The target was aegerolysin, with this sequence: MNTTVAASELSADEIQVAYERLQVQGTVSNFTQHPMIIKSSNLSWGKWMQSPVDVPSFSNSRFASQGRDSSPSGTEGTATWQIGNAVITINFGCPLRGSNSQSISCSPAGAFKVSCEGTGGDVNACSFQIKS

The starting minibinder had this sequence: DKEKEELLWKIEEISDKVVTLYEIIKAIIKKKKGKLSKKDKKIIKILYKIIEILYSILEKLLKKLVEITGEPKFVKLYRMVRVNAKEARRNQ

Predicted starting complex, target first:
């Protein structure tokens, strides 16, 4: 109900909380001296709210996706980055059917240490860590 | 559970029909560059009536899914469908 005047000054986070769709809210944390350069990103379901981007050394970046407009649906996708001579791949989802999911891999294996976690429910708040 | 899976299959099927109907509406508007004839407006109103009916079915299915599962995903989608149904009616 509240005030149309304040809406023009809402932060990106406040605008995202107002969405009523199944969502992935992702954070990619680069704990290495190497920049992560975005190579690809794709959604099998849904649409981007914020596409994955480069993650500078010792920095974080965010991404977000949601279900399609007009339908009760979920979101699922993947993204890859180049880091040094390795490739980082993530998968993530907040589907209509099945559980929320997230995964991360590094190729070649062992070039960087990787981990991730997420949450259940209507928003998968997932976090991905890349360490040397 | 068989009941949960049957509800989800129906929800997916009906959701695809809703998306298709919205795409048809968008295509009509785009082809006519917003200069809609009387016949075009009548067709679009009929499409919104069908969309509203489909949303009412989705609402019932999601309500049942909420009742049997209690999952936050279905509560959120139930609310979304209720809002979308009202918007479809307003476009008639």
């Amino acid at each position: 109900m509240n005030t149309t005047v304040a809406a023009s000054e809402l932060s990106a986070d406040e605008i995202q909380v107002a969405y009523e769709r199944l969502q992935v809210q992702g954070t990619v944390s680069n704990f290495t001296q190497h920049p992560m350069i975005i190579k690809s990103s794709n959604l099998s379901w849904g649409k981007w709210m914020q596409s994955p981007v480069d993650v500078p050394s010792f920095s974080n970046s965010r991404f977000a996706s949601q279900g399609r407009d007009s339908s009760p649906s979920g979101t699922e996708g993947t993204a890859t980055w180049q880091i040094g001579n390795a490739v980082i791949t993530i998968n993530f989802g907040c589907p209509l059917r099945g559980s929320n999911s997230q995964s991360i891999s590094c190729s070649p294996a062992g070039a960087f240490k990787v981990s991730c976690e997420g949450t259940g429910g209507d928003v998968n708040a997932c976090s991905f860590q890349i360490k040397s | 559970d068989k009941e949960k899976e049957e509800l989800l299959w129906k929800i997916e099927e009906i959701s695809d029909k809703v998306v298709t109907l919205y795409e048809i509406i968008k295509a009509i508007i785009k082809k006519k560059k917003g200069k809609l004839s009387k016949k075009d407006k009548k067709i679009i109103k009929i499409l919104y009536k069908i969309i509203e009916i489909l949303y009412s079915i989705l609402e019932k299915l999601l309500k049942k899914l909420v009742e049997i599962t209690g999952e936050p995903k279905f509560v959120k989608l139930y609310r979304m469908v209720r809002v979308n149904a009202k918007e479809a009616r307003r476009n008639q």

Every structure and binding outcome here came from computation, and nothing was measured.

Our first candidate changed binder glutamate 5 to isoleucine and methionine 80 to glutamate. Glu5, on the first helix, had formed a salt bridge with target Arg97, while Met80, on the third, had rested against target Ser71 and Pro72. The binder bearing both substitutions was predicted to stick far worse than the baseline, our starting design. It could not be placed reliably on the target. Burying a charge beside the proline may have been costly, though the pair left the cause uncertain.

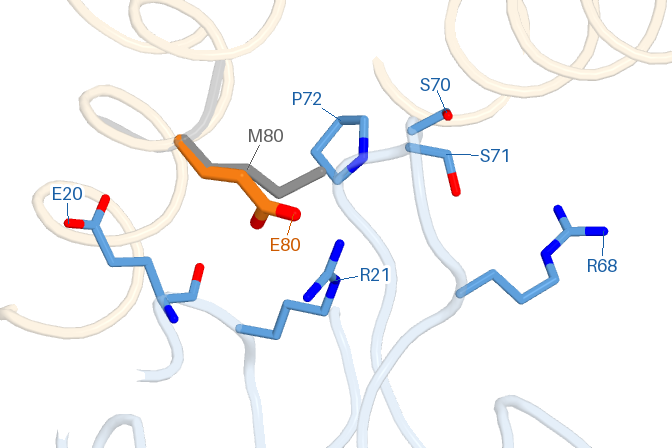
Methionine 80 (gray) to glutamate (orange), overlaid on the earlier pose, with target residues including Ser71 and Pro72 in blue. In every panel, a dashed line is a polar contact in that particular model; the text follows the consensus of the predictions, so the two can differ.

Next came lysine 73 to histidine, on the binder's third helix. The lysine had touched target Leu22, Gly121 and Asp122, and hydrogen-bonded to Asn100 and the backbone of Pro95 and Gly98. When we introduced histidine, we saw far looser predicted binding. No dependable pose emerged, perhaps because a short, mostly neutral ring could not replace lysine's reach and charge.

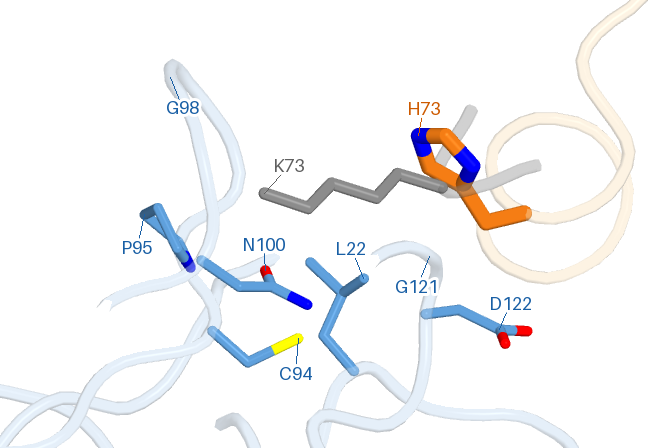
Lysine 73 to histidine, near target Pro95, Gly98 and Asn100.

We then paired serine 15 to tryptophan, on the first helix, with methionine 80 to asparagine. Both original binder residues had lain against target Pro72. Once these were introduced, the modelled interaction weakened greatly, leaving no trustworthy contacts to read. Crowding by tryptophan or the loss of methionine's nonpolar surface could have been responsible.

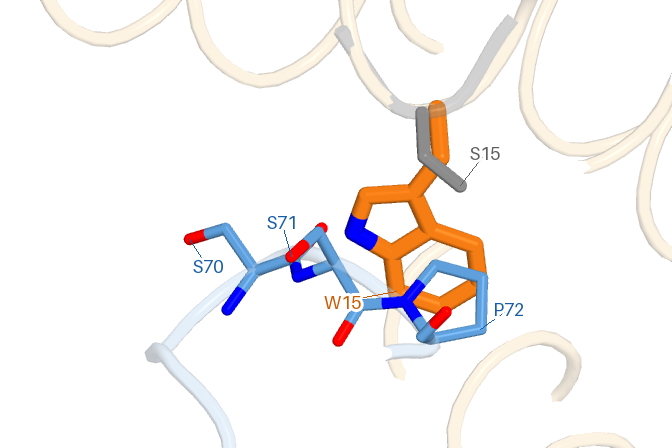
Serine 15 to tryptophan, overlaid on the earlier pose beside target Ser70, Ser71 and Pro72.

Another candidate changed binder tyrosine 22 to serine and lysine 76 to tyrosine. Tyr22, on the first helix, had touched target Ser70. Lys76, on the third, had lain along target Glu20, Arg21 and Asp122, hydrogen-bonding to the arginine's backbone and forming a salt bridge with the aspartate. This variant behaved as a severely compromised binder in the prediction. The pose shifted, Ser22 only grazed the target, and Tyr76 traded the salt bridge for a hydrogen bond to target Glu20. Binder Lys26 gained a salt bridge to target Asp69, while binder Lys73 lost its bond to target Asn100. Accommodating the new ring may have displaced the binder.

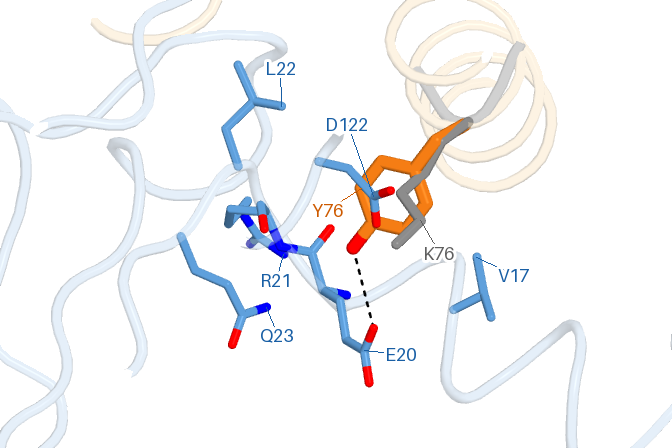
Lysine 76 to tyrosine near target Glu20, Arg21 and Asp122, with the old binder overlaid on the new pose.

Glutamate 5 to asparagine revisited a binder residue that had paired with target Arg97. The binder bearing it was predicted to stick about as well as the baseline, which we retained. Asn5 hardly reached the arginine, suggesting that this salt bridge was dispensable.

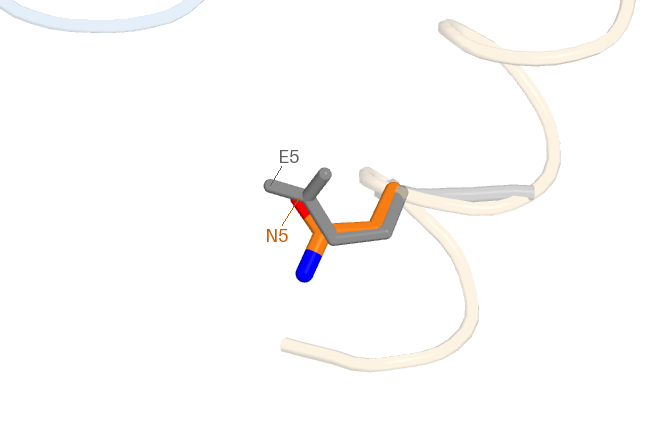
Glutamate 5 to asparagine, with the old binder overlaid on the new pose and no target residue near enough to draw.

Then came lysine 73 to tryptophan, replacing the binder's link to target Pro95, Gly98 and Asn100. With tryptophan in place, we saw much looser computed binding. There was no reliable pose, and a bulky ring was probably a poor substitute for a slender, charged hydrogen-bond donor.

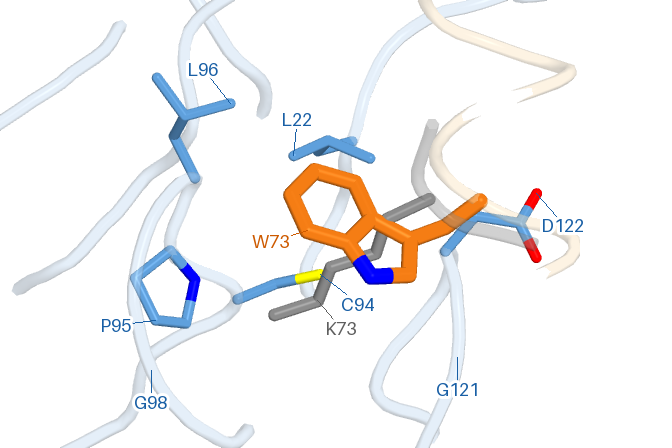
Lysine 73 to tryptophan, overlaid on the earlier pose near target Pro95, Gly98 and Asp122.

On the binder's first helix, we changed glutamate 12 to tryptophan. The glutamate had leaned on target Leu96 and formed a salt bridge with Arg97. Once tryptophan was introduced, the predicted interaction weakened sharply. The binder found no convincing placement, which could have reflected the lost charge, the added bulk, or both.

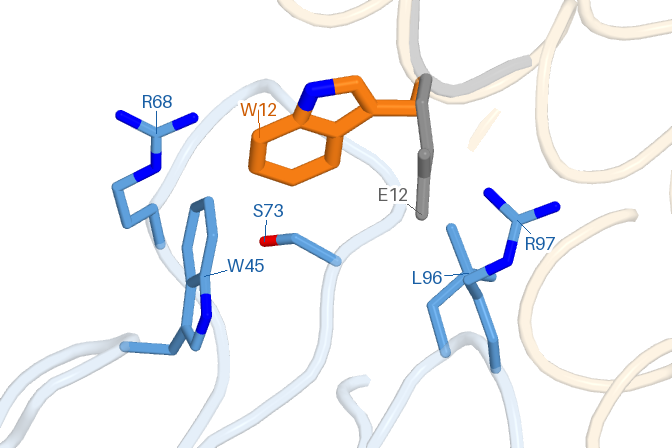
Glutamate 12 to tryptophan, overlaid on the earlier pose near target Trp45, Leu96 and Arg97.

The next candidate changed binder tyrosine 22 to histidine, replacing the ring that had rested on target Ser70. This variant behaved as an improved binder in the prediction and became the baseline. His22 scarcely met the serine, but binder Ile11 now touched target Pro72, binder Met80 reached target Ala18, and binder Lys26 formed a salt bridge with target Asp69. A smaller residue may have let the helices settle more favorably. The same bridge had appeared with serine here, where the accompanying substitution might have masked any benefit.

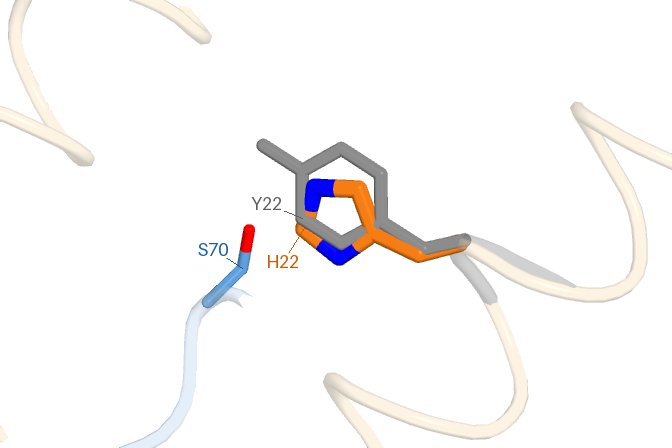
Tyrosine 22 to histidine beside target Ser70, with the old binder overlaid on the new pose.

Carrying His22 forward, we changed leucine 8 to tryptophan on the binder's first helix, where leucine had contacted target Leu96 and Arg97. The resulting binder was predicted to stick worse than the baseline. Trp8 kept only the arginine contact, although binder Ile11 picked up target Leu96. On the binder, Glu12 lost its salt bridge, Ser15 its proline contact, and Lys73 its bond to target Asn100. The larger ring apparently disturbed the surrounding fit.

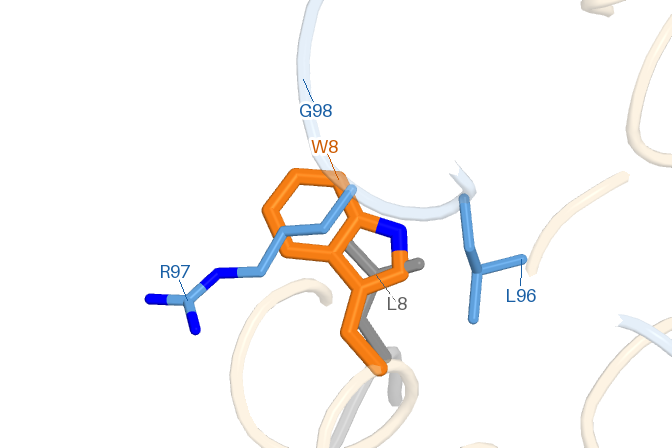
Leucine 8 to tryptophan, beside target Leu96, Arg97 and Gly98.

We next combined tryptophan 9 to threonine, on the binder's first helix, with glutamate 87 to isoleucine, on its third. In the baseline, Trp9 had only brushed target Arg97, and Glu87 had grazed target Ala7 and Leu10. When we introduced the pair, we saw tighter predicted binding, and both joined His22 in the baseline. Thr9 hydrogen-bonded to target Arg97, and Ile87 nestled against target Leu10. A hydroxyl suited the arginine and a hydrocarbon suited the leucine, so either or both could have helped.

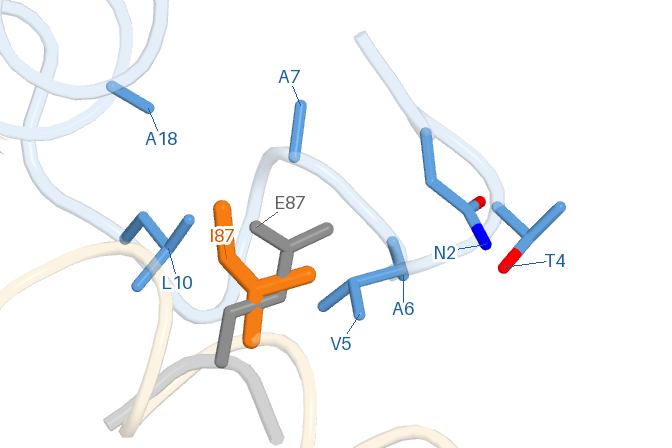
Glutamate 87 to isoleucine, near target Ala7, Leu10 and Ala18.

Binder lysine 76 to methionine followed, replacing the residue that had bonded to target Asp122 and the Arg21 backbone. Once it was introduced, the modelled interaction persisted at about the same strength, and the baseline kept lysine. Met76 lost both polar bonds but lay against target Glu20, Arg21, Leu22 and Asp122. Packing by a long, flexible chain seemed sufficient here.

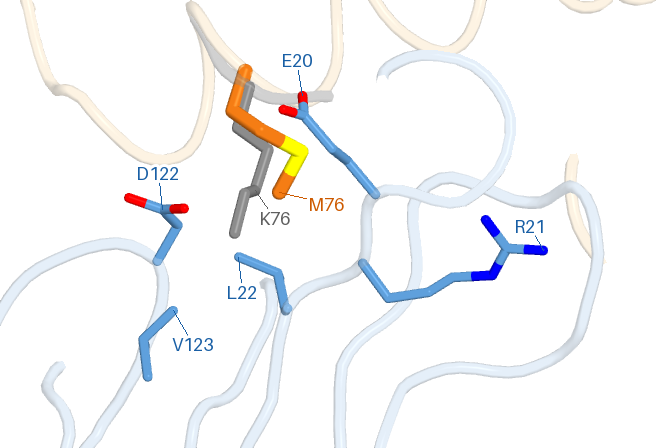
Lysine 76 to methionine, among target Glu20, Arg21, Leu22 and Asp122.

Farther along the binder's third helix, we changed valine 81 to serine. The valine had sat against target Pro72. This variant behaved as a much poorer binder in the prediction. Ser81 made little contact with the proline, and binder Ile11 lost it too. Binder Val19 and Lys26 let go of target Arg68 and Asp69, while the third helix gained contacts with target Asp13, Val17 and Glu20. Those gains apparently could not replace the nonpolar packing around the proline.

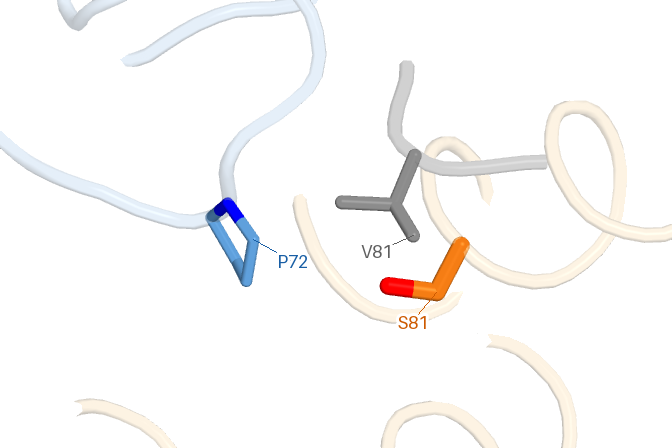
Valine 81 to serine, beside target Pro72.

Another candidate changed the binder's own proline 72 to serine, along with lysine 76 to methionine. That proline had only skimmed target Asp122, the lysine's salt-bridge partner. The binder bearing both was expected to stick about as well as the baseline, so neither was kept. Ser72 grazed target Gly121, and Met76 packed as before. Binder Lys73 lost its contacts with target Asn100 and Gly121, suggesting that its importance lay mainly in its other interactions.

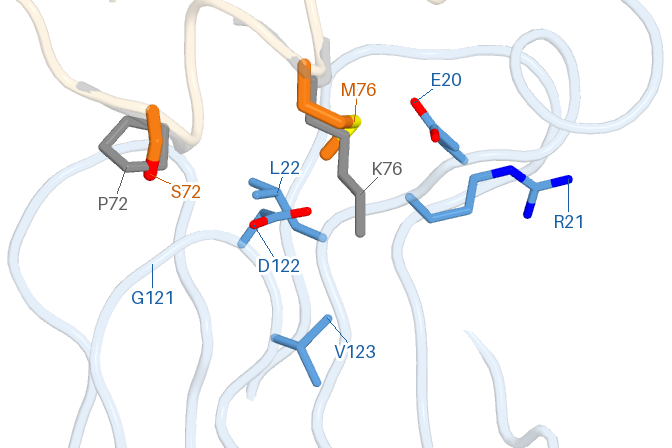
Lysine 76 to methionine and proline 72 to serine, near target Arg21, Gly121 and Asp122.

Lysine 76 to methionine then appeared with asparagine 84 to histidine, also on the binder's third helix. The lysine had bonded to target Arg21 and Asp122, and the asparagine to the backbone of target Ala18. With both introduced, we saw essentially steady predicted binding, and the baseline stood. Met76 again packed without polar bonds, while His84 preserved the backbone bond and pressed against target Ala18 and Ser70. Binder Lys26 lost its salt bridge, so small gains and losses may have cancelled.

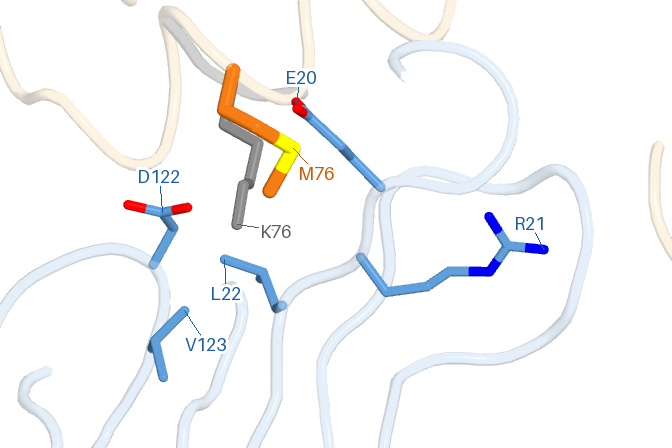
Lysine 76 to methionine, with target Glu20, Arg21, Leu22 and Asp122.

We also changed binder glutamate 12 to glutamine and lysine 73 to glutamine. Glu12 had engaged target Leu96 and Arg97, while Lys73 had spanned the target loops bearing Gly98 and Asp122. Once both were introduced, the computed interaction weakened. Gln12 made only glancing contacts, Gln73 touched target Asp122 without hydrogen bonds, and binder Phe74 lost target Leu96. Neutral amides seemed unable to replace the two charges, though their separate effects remained unknown.

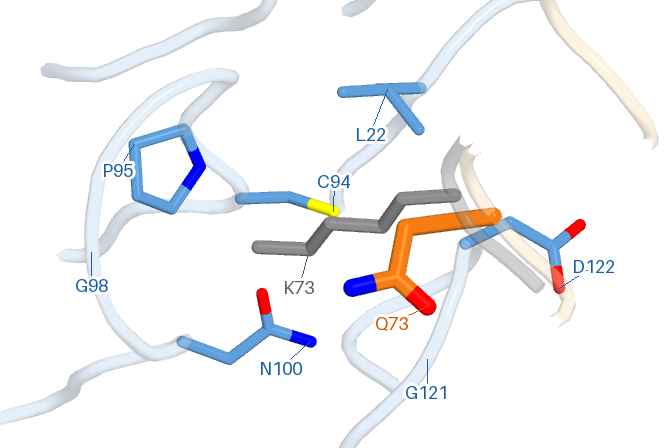
Lysine 73 to glutamine, near target Pro95, Gly98, Asn100 and Asp122.

Next we paired aspartate 16 to serine, on the binder's first helix, with tyrosine 55 to valine, on its second. Asp16 had formed a salt bridge with target Arg68, and Tyr55 had hydrogen-bonded to the backbone of target Ser70. This variant behaved as a heavily compromised binder in the prediction. Neither new residue held a stable contact, and binder Lys26 parted from target Asp69. Losing these polar links to the same loop together probably explained the decline.

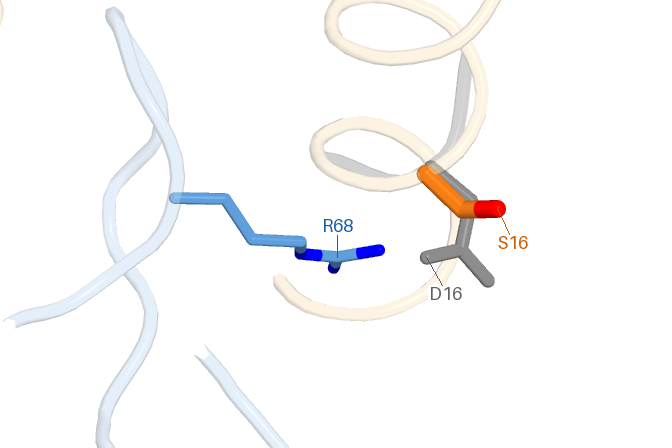
Aspartate 16 to serine, beside target Arg68.

We then changed binder leucine 58 to phenylalanine and lysine 73 to serine. Leu58, on the second helix, had touched target Pro72, and Lys73 had bonded to target Pro95, Gly98 and Asn100. The binder bearing this pair was predicted to stick far worse than the baseline. Phe58 still met the proline, but Ser73 only bonded to the backbone of target Gly121 and touched Asp122, and binder Lys26 lost its salt bridge. Serine's short reach was a plausible cause, although crowding by phenylalanine could have contributed.

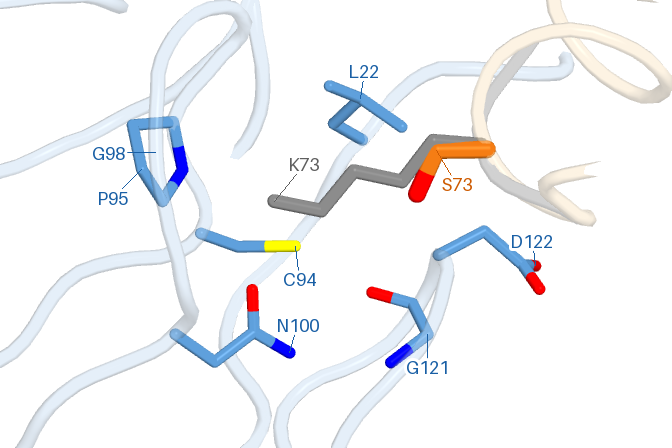
Lysine 73 to serine, near target Pro95, Gly98, Gly121 and Asp122.

The best design overall carried tyrosine 22 to histidine, tryptophan 9 to threonine and glutamate 87 to isoleucine. It was predicted to bind far better than the starting design, with a confidently modelled interface.

Its sequence was: DKEKEELLTKIEEISDKVVTLHEIIKAIIKKKKGKLSKKDKKIIKILYKIIEILYSILEKLLKKLVEITGEPKFVKLYRMVRVNAKIARRNQ

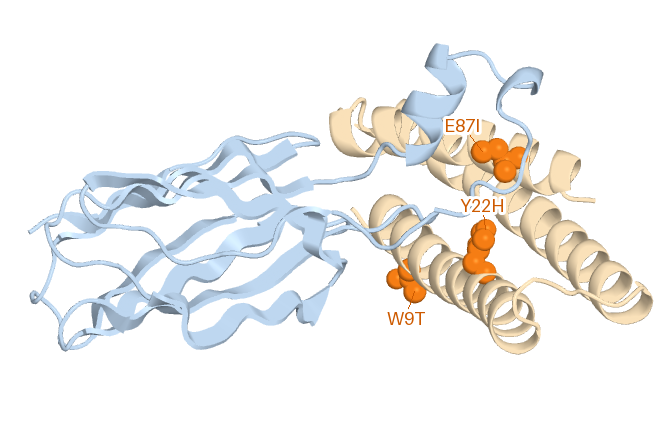
The whole final complex, with the target pale blue, the binder pale orange, and side chains that differ from the start as orange spheres.

Taken together, the predictions favored a snug, largely nonpolar cradle for target Pro72, built from binder Ile11, Ser15, Leu58, Leu62, Leu77, Met80 and Val81. They also favored lysine at binder position 73, reaching the backbone of target Pro95 and Gly98, since every candidate that replaced it fared worse. Around target Leu96 and Arg97, the preferred binder offered nonpolar Leu8 and Phe74, acidic Glu12 and the hydroxyl of Thr9. Binder Asp16 and Tyr55 supplied a charge and a hydrogen bond for target Arg68 and Ser70, and hydrophobic binder Ile87 met target Leu10, though these, like Thr9, were tested only in pairs. At binder position 22, histidine was preferred to tyrosine.

The predictions left room for a neutral residue at binder position 5 and for either lysine or methionine at 76, so not every salt bridge needed preserving. What they argued against was tryptophan at binder position 8 or 12, replacing Lys73, and exchanging nonpolar packing on the target's proline for polar side chains, most clearly at binder position 81 and possibly at 80.